A nanobody against a helix-turn-helix domain: worked problems

Target, a helix-turn-helix domain-containing protein from a Patescibacteria group organism: MPDKKNLNLDNLPDLLTVREVAEILRVSPLTIKRWGKRGKLPAIRINSRGDRRYKKEAVLWMLGIQPKDQI
Starting binder, a nanobody: QVQLVESGGGLVQAGGSLRLSCAVSGRTSSIQLSGWFRQAPGKEREFVAGINRSGGSSYVADSAKGRFTISRDNAKNSVYLQMDSLKPEDTALYYCAASRVLFPDLRMEPDDVDYWGQGTQVTVSS

Structure prediction before any mutation:
Amino acid sequence: MPDKKNLNLDNLPDLLTVREVAEILRVSPLTIKRWGKRGKLPAIRINSRGDRRYKKEAVLWMLGIQPKDQI
Amino acid sequence: QVQLVESGGGLVQAGGSLRLSCAVSGRTSSIQLSGWFRQAPGKEREFVAGINRSGGSSYVADSAKGRFTISRDNAKNSVYLQMDSLKPEDTALYYCAASRVLFPDLRMEPDDVDYWGQGTQVTVSS
Repeated sequence: MPDKKNLNLDNLPDLLTVREVAEILRVSPLTIKRWGKRGKLPAIRINSRGDRRYKKEAVLWMLGIQPKDQI
Repeated sequence: QVQLVESGGGLVQAGGSLRLSCAVSGRTSSIQLSGWFRQAPGKEREFVAGINRSGGSSYVADSAKGRFTISRDNAKNSVYLQMDSLKPEDTALYYCAASRVLFPDLRMEPDDVDYWGQGTQVTVSS
């Protein structure tokens, strides 16, 4: 049976929330933040509250999904 | 579900060589990053080497750079650590490790590891 997420990797928005990344990578949101602090997955801060967004391409790359344009 | 089984450990004199093997079985297609950690008595588990799924990129920690080489053979679903010019400070329990996630620097911390082997002992005598 499919898991509860309905994300289609072809239909992802260009910027992902912490929750969306956690679902895609199947790790906790705390892990995502920890990776950001370690420079493994940089976060984009989008407002004065410091809300985090992540580039879709960086997340897909971590799953071994390479873009057609590698150079 | 992935299983990792190490072999090739043992006792060797300083200056000698050993080759560690890690046989990988199960859902191996989910693994993006494989590597080796080691833990000496009284120390924390430390990263030794990492390699991506194709084998095209690898990293070796500074303490082992120039002496250890990580490689893989995807036809055999195996990852190897060639250890040359061994020193007594290389004595440790060596663990094969794997993650579903690839990092740009090919390095892992223990919390990044999804699958561990049971470990194989390497003892380097002077």

Both chains are numbered sequentially from their first residue, so binder numbers may differ from standard antibody numbering. Every structure and every verdict on binding here is computed; nothing was measured.

The site on the target mixes greasy and charged surface. W35, W61, M62 and L63 offer nonpolar contact, while R34, R38 and K40 supply positive charge. The binder meets it mostly with its CDR3 loop. In the starting model, V101, L102, F103 and P104 cover the nonpolar part, D105 pairs with K40, and D112 pairs with R38 and hydrogen-bonds to W35. The side chain of R100 hydrogen-bonds to the backbone of L25 and R26. From CDR1, Q32 does the same to the backbone of L63.

Each mutant is built from the parent, the best design so far. A mutant predicted to be better becomes the new parent; otherwise the parent stays.

1. Problem: Swap Q32→Y in CDR1 and D105→E in CDR3. Q32 hydrogen-bonds to the backbone of L63 and packs against it; D105 forms a salt bridge with K40. Is this mutant predicted to bind the target better or worse than the parent?
Solution: Far worse, by prediction. The model finds no reliable placement, so there are no new contacts to read. Both new side chains are larger, and crowding is a possible cause, but the pair can't be separated.

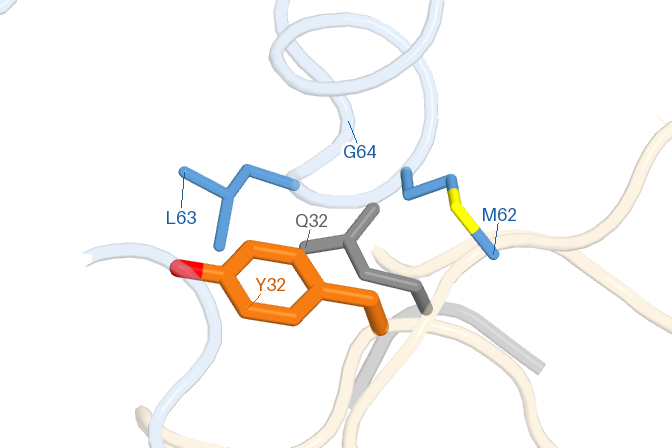
Close-up of Q32→Y near target residues M62, L63 and G64, with the old side chain gray, the new one orange and the target blue. Only one of the repeated predictions is pictured each time, with dashes for its possible hydrogen bonds; some don't hold up in repeat predictions, and the text doesn't count them.

2. Problem: Swap L102→F and D105→F, both in CDR3. L102 packs on W61 and M62 and shares a backbone hydrogen bond with M62; D105 pairs with K40. Is the mutant predicted to bind more tightly than the parent?
Solution: No, much less tightly, the model suggests. Again the pose is unreliable. Phenylalanine at 105 has no charge to offer K40, which probably hurts, though the swap at 102 may contribute.

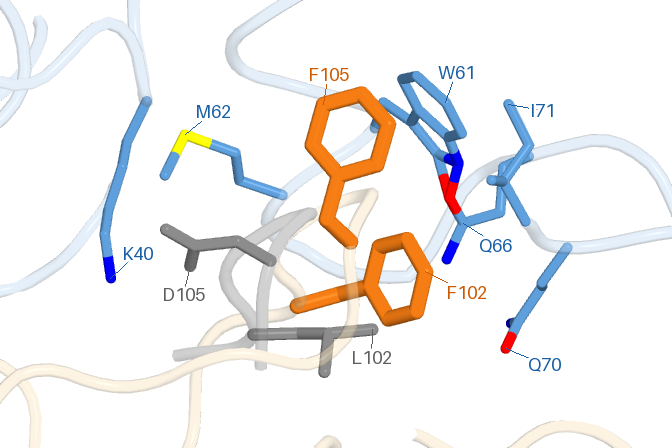
Close-up of L102→F and D105→F with target residues K40, W61, M62, Q66, Q70 and I71.

3. Problem: Swap F103→R and R107→G. F103 lies against W35, K40 and M62; R107 sits near K40, which carries the same charge. Is this a predicted upgrade?
Solution: No, a large predicted downgrade, with no dependable pose. R103 would bring positive charge to a place already lined by K40 and R38, so repulsion is a reasonable suspicion. The effect of G107 can't be isolated.

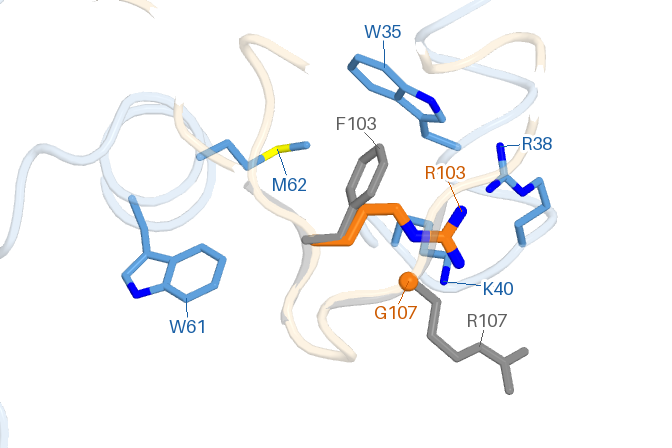
Close-up of F103→R and R107→G, laid onto the parent's pose, with target residues W35, R38, K40, W61 and M62.

4. Problem: Swap L102→K and D111→E. L102 packs on W61 and M62 beside its backbone bond to M62; D111 makes only slight contact with R34. Do these swaps turn the parent into a better or a worse binder, by prediction?
Solution: A better one, so this mutant is the new parent. K102 keeps every contact L102 had, and E111 now forms a salt bridge with R38. Lysine's long chain can cover the nonpolar surface while its polar end stays in water, which may help; the two swaps remain unseparated.

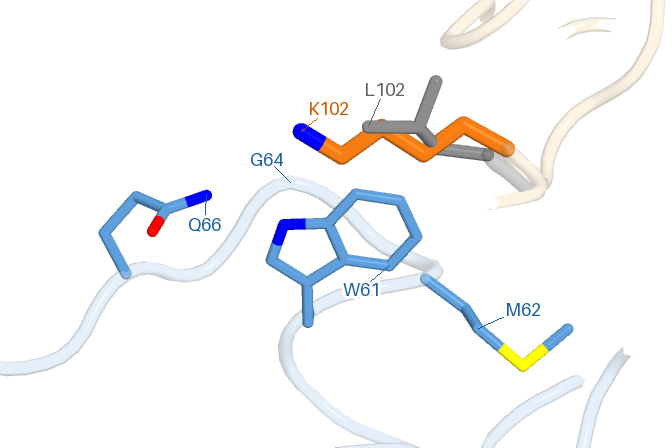
Close-up of L102→K with target residues W61, M62, G64 and Q66.

5. Problem: Swap D105→W and E109→Q. D105 holds its salt bridge with K40, and E109 packs on R38. Is the mutant predicted to bind better or worse than the parent?
Solution: Far worse, according to the model, which can't place it with confidence. Both swaps remove negative charge facing a positive patch, a likely cost whichever matters more.

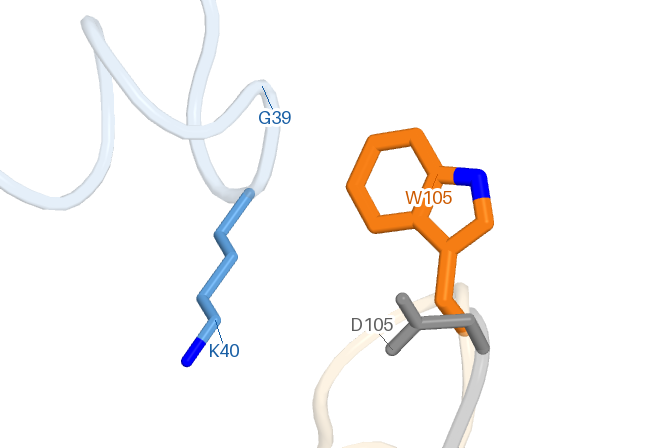
Close-up of D105→W with target residues G39 and K40.

6. Problem: Swap Q32→N, V101→L and K102→L. Q32 bonds to the backbone of L63 and packs on it, V101 packs on W35 and M62, and K102 covers W61 and M62. Is this mutant predicted to bind more tightly than the parent?
Solution: No, less tightly. N32 keeps the hydrogen bond but loses the packing; L101 adds L25; L102 matches K102's contacts. Elsewhere, R100 loses its bond to R26 and D112 its salt bridge with R38, while R107's backbone bonds to K40 and E111 pairs with R34. Losing the polar end at 102 may matter, but the contacts don't settle it.

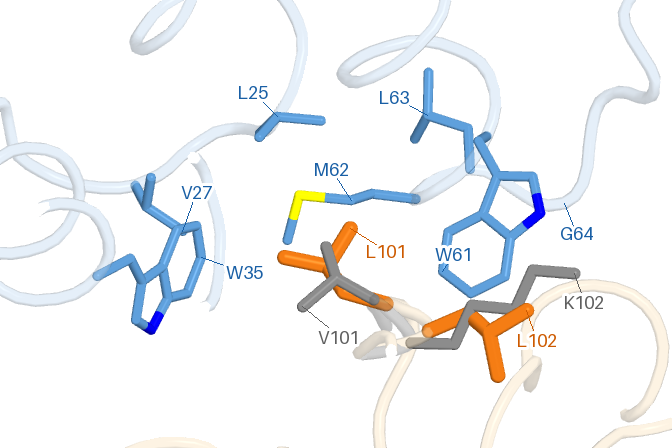
Close-up of V101→L and K102→L with target residues L25, V27, W35, W61, M62, L63 and G64.

7. Problem: Swap Q32→N, V101→I and E111→D. The first two positions touch L63 and the W35/M62 surface as before; E111 pairs with R38. Is this a predicted upgrade?
Solution: No, more of a sidegrade, so the parent stays. N32 keeps both of Q32's contacts, I101 reaches L25 as well, and D111 falls back to a faint touch on R34. R107's backbone gains a bond to K40. Isoleucine is nonpolar like valine, which probably explains why 101 copes.

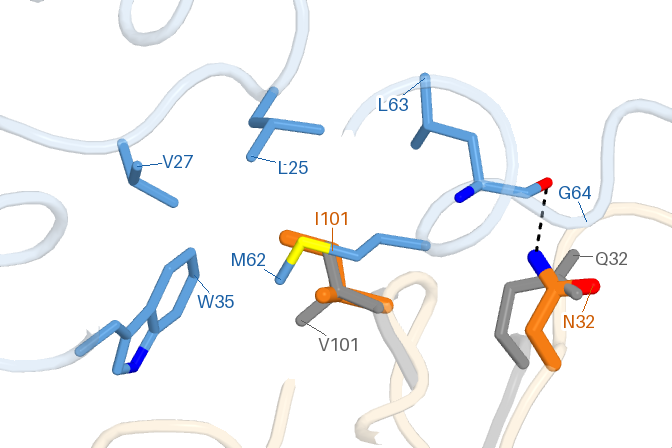
Close-up of V101→I and Q32→N with target residues L25, V27, W35, M62, L63 and G64.

8. Problem: Swap Q32→L, P104→I and D112→E. Q32 serves L63, P104 packs on W61, and D112 bonds to W35 and pairs with R38. Do the swaps make a better or a worse binder, by prediction?
Solution: A much worse one, without a trustworthy pose. Leucine's side chain can't hydrogen-bond to the backbone of L63, a probable loss, but three swaps arrived together.

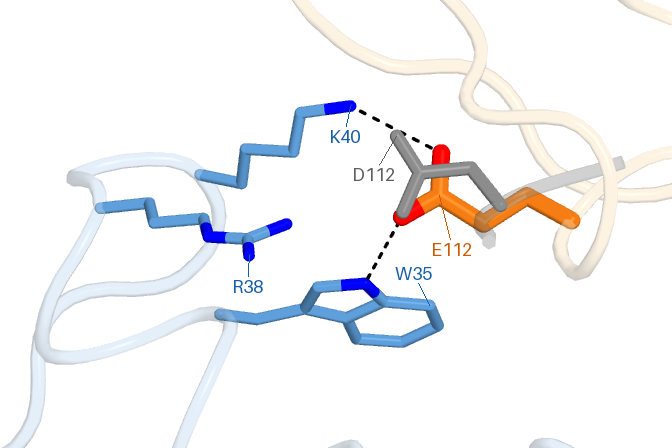
Close-up of D112→E with target residues W35, R38 and K40.

9. Problem: Swap R100→T and D112→W. R100 bonds to the backbone of L25 and R26; D112 bonds to W35 and pairs with R38. Is the mutant predicted to bind better or worse than the parent?
Solution: Far worse, and the predicted placement is unreliable. Tryptophan can't replace the charge that D112 offers R38, a likely part of the trouble, though T100 may share the blame.

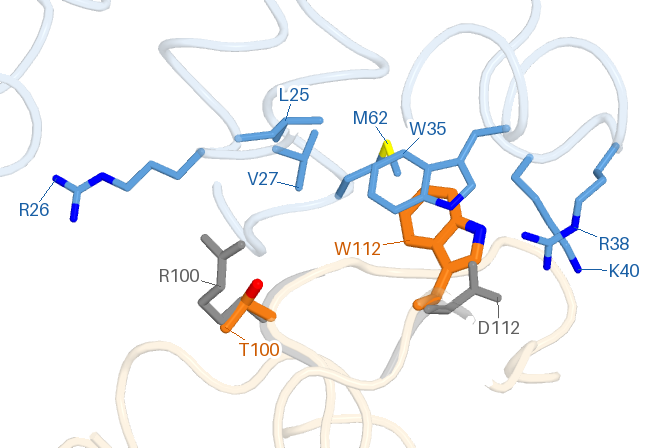
Close-up of D112→W and R100→T, laid onto the parent's pose, with target residues L25, R26, V27, W35, R38, K40 and M62.

10. Problem: Swap P104→K, D105→S and R107→Y. P104 packs on W61, D105 pairs with K40, and R107 sits near K40. Is the mutant predicted to bind more tightly than the parent?
Solution: No, far less tightly. Here a pose can be read: K104 still packs on W61, but S105 and Y107 have no lasting contact with the target. E109 gains a salt bridge with R38. Uncharged serine can't replace D105's pairing with K40, a plausible main loss.

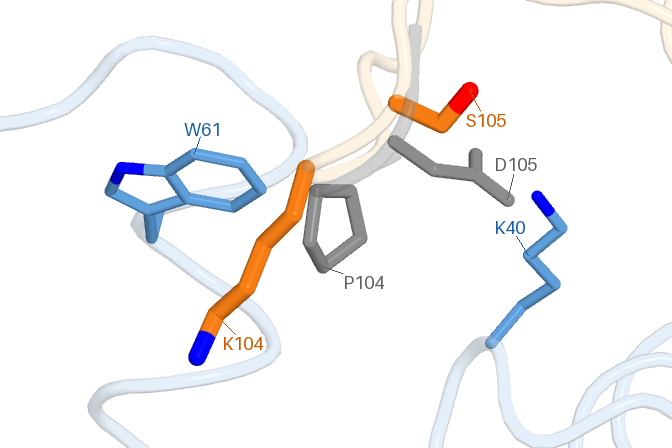
Close-up of P104→K and D105→S with target residues K40 and W61.

11. Problem: Swap K102→L, L106→G and E111→D. K102 covers W61 and M62, E111 pairs with R38, and L106 has no lasting target contact. Is this a predicted upgrade?
Solution: No, a steep predicted downgrade, with no firm pose. Glycine makes a loop more flexible, so L106 may matter for CDR3's shape rather than for touching the target. That is only a guess with three swaps in play.

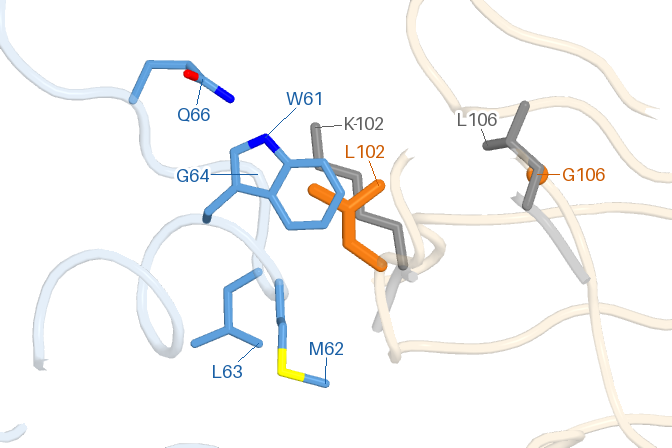
Close-up of K102→L and L106→G, laid onto the parent's pose, with target residues W61, M62, L63, G64 and Q66.

12. Problem: Swap R107→I, E109→Y and D112→Q. R107 sits near K40, E109 packs on R38, and D112 bonds to W35 and pairs with R38. Do the swaps make a better or a worse binder, by prediction?
Solution: A worse one. I107 only grazes K40, Y109 packs on R38 and K40, and Q112 merely packs on W35. Q32 now packs on G64 and V101 on L25, while R100 packs on R26 but loses its bond there. Two acids have gone from a positively charged site, which probably outweighs the added packing.

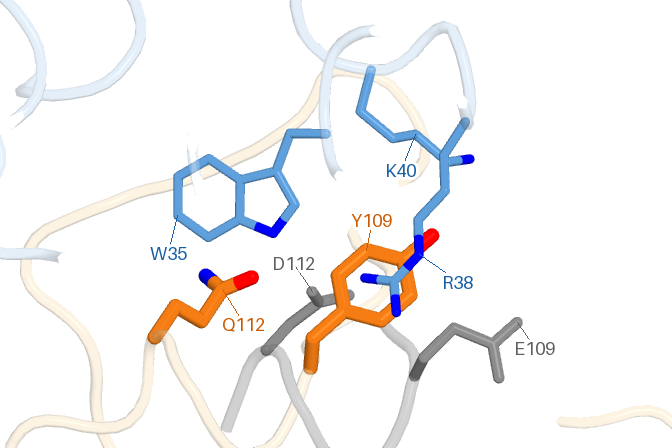
Close-up of E109→Y and D112→Q with target residues W35, R38 and K40.

13. Problem: Swap V101→L, P104→A and E111→D. V101 packs on W35 and M62, P104 on W61, and E111 pairs with R38. Is the mutant predicted to bind better or worse than the parent?
Solution: Neither; about the same, and the parent stays. L101 and A104 keep the old contacts, while D111 barely reaches R34. Q32 loses its contacts with L63 and D112 its salt bridge with R38, but E109 now pairs with R38 and R107's backbone bonds to K40. These exchanges may roughly cancel.

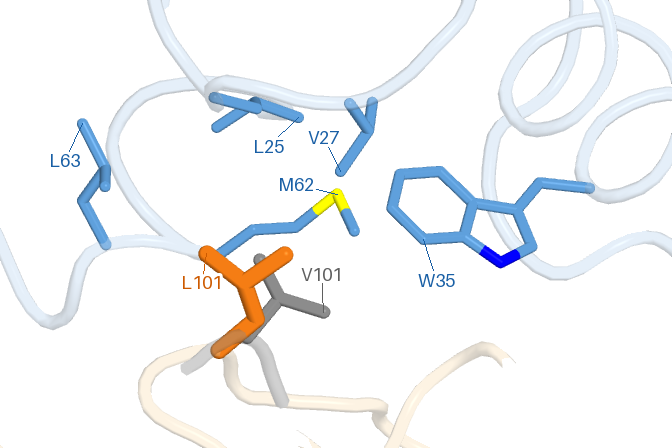
Close-up of V101→L with target residues L25, V27, W35, M62 and L63.

14. Problem: Swap F103→L and E111→Q. F103 packs on W35, K40 and M62; E111 pairs with R38. Is the mutant predicted to bind more tightly than the parent?
Solution: Yes, more tightly, and it becomes the parent. L103 keeps only W35, Q111 just brushes R34, and D112 loses R38. In return, P104 and D105 pack on K40, and R107's backbone bonds to it. Smaller leucine may leave room for those neighbors, but the contacts don't fully explain the gain.

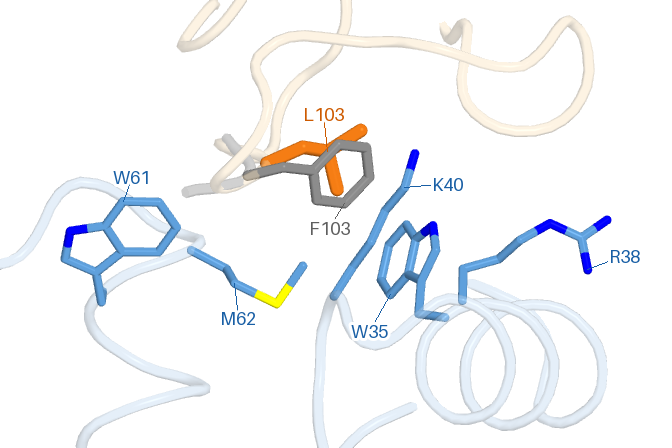
Close-up of F103→L with target residues W35, R38, K40, W61 and M62.

15. Problem: Swap S99→M, K102→Q and L103→F. S99 has no lasting target contact, K102 covers W61 and M62, and L103 packs on W35. Is this a predicted upgrade?
Solution: Yes, an upgrade, and the new parent. Q102 keeps K102's contacts and adds a side-chain hydrogen bond to the backbone of W61. F103 again reaches W35, K40 and M62; M99 still touches nothing. Q111 now packs on R34, where E109 no longer does. Glutamine's polar, uncharged end seems to suit 102, though the credit is shared.

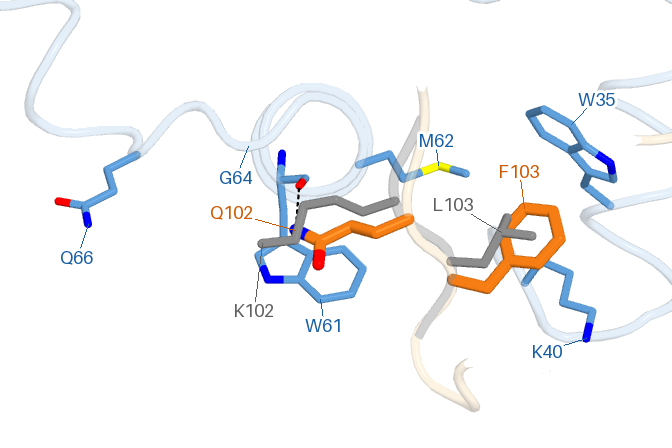
Close-up of K102→Q and L103→F with target residues W35, K40, W61, M62, G64 and Q66.

16. Problem: Swap Q32→V and Q102→Y. Q32 bonds to the backbone of L63 and packs on it; Q102 bonds to the backbone of W61 and packs on W61 and M62. Do the swaps make a better or a worse binder, by prediction?
Solution: A far worse one, so the parent stands. V32 only skims M62, L63 and G64. Y102 keeps M62 but loses W61, as does P104. R53 gains a bond to the backbone of G64, and E109 packs on R38. Neither new side chain makes the hydrogen bond its predecessor made, a likely cost.

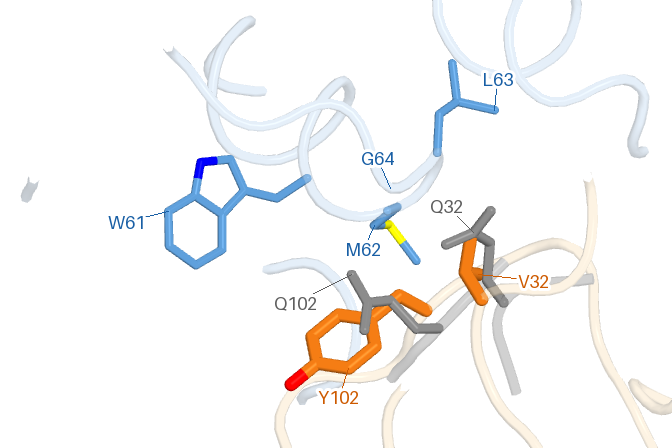
Close-up of Q102→Y and Q32→V with target residues W61, M62, L63 and G64.

The best design is therefore the mutant from problem 15, predicted to bind far better than the starting binder. It differs from the start by S99→M, L102→Q and D111→Q.

Final binder: QVQLVESGGGLVQAGGSLRLSCAVSGRTSSIQLSGWFRQAPGKEREFVAGINRSGGSSYVADSAKGRFTISRDNAKNSVYLQMDSLKPEDTALYYCAAMRVQFPDLRMEPQDVDYWGQGTQVTVSS

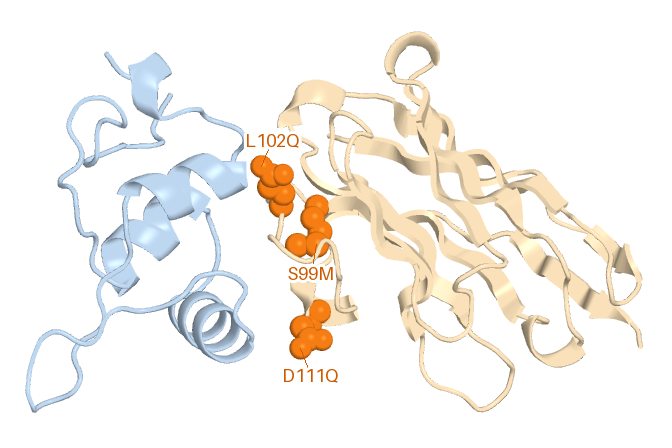
The whole final complex, with the target pale blue, the binder pale orange, and the side chains that differ from the start (M99, Q102 and Q111) as orange spheres.

What does this target want from a binder? The predictions favor a CDR3 that lays nonpolar side chains on W35, W61 and M62 and sets acids against R34, R38 and K40. Position 101 accepts valine, isoleucine or leucine, though leucine also appears in one weaker mutant. Position 102 favors a flexible chain with a polar end, glutamine or lysine; leucine, phenylalanine and tyrosine all sit in weaker company. Position 103 suits phenylalanine or leucine, not arginine. Position 104 tolerates alanine in one combination.

Aspartate looks best kept at 105 and 112, since every mutant that changes either is predicted to be worse, even with glutamate. E109, R107 and R100 also look worth keeping, on thinner evidence. At 111, an acid isn't essential: glutamine serves in the best design. In CDR1, glutamine at 32 is the safest choice, asparagine is sometimes tolerated, and tyrosine, leucine and valine appear only in far weaker mutants. Most swaps came in groups, so these are leanings, not proofs. The things to avoid are added positive charge at 103, lost acids facing the basic patch, and bulky side chains at 105.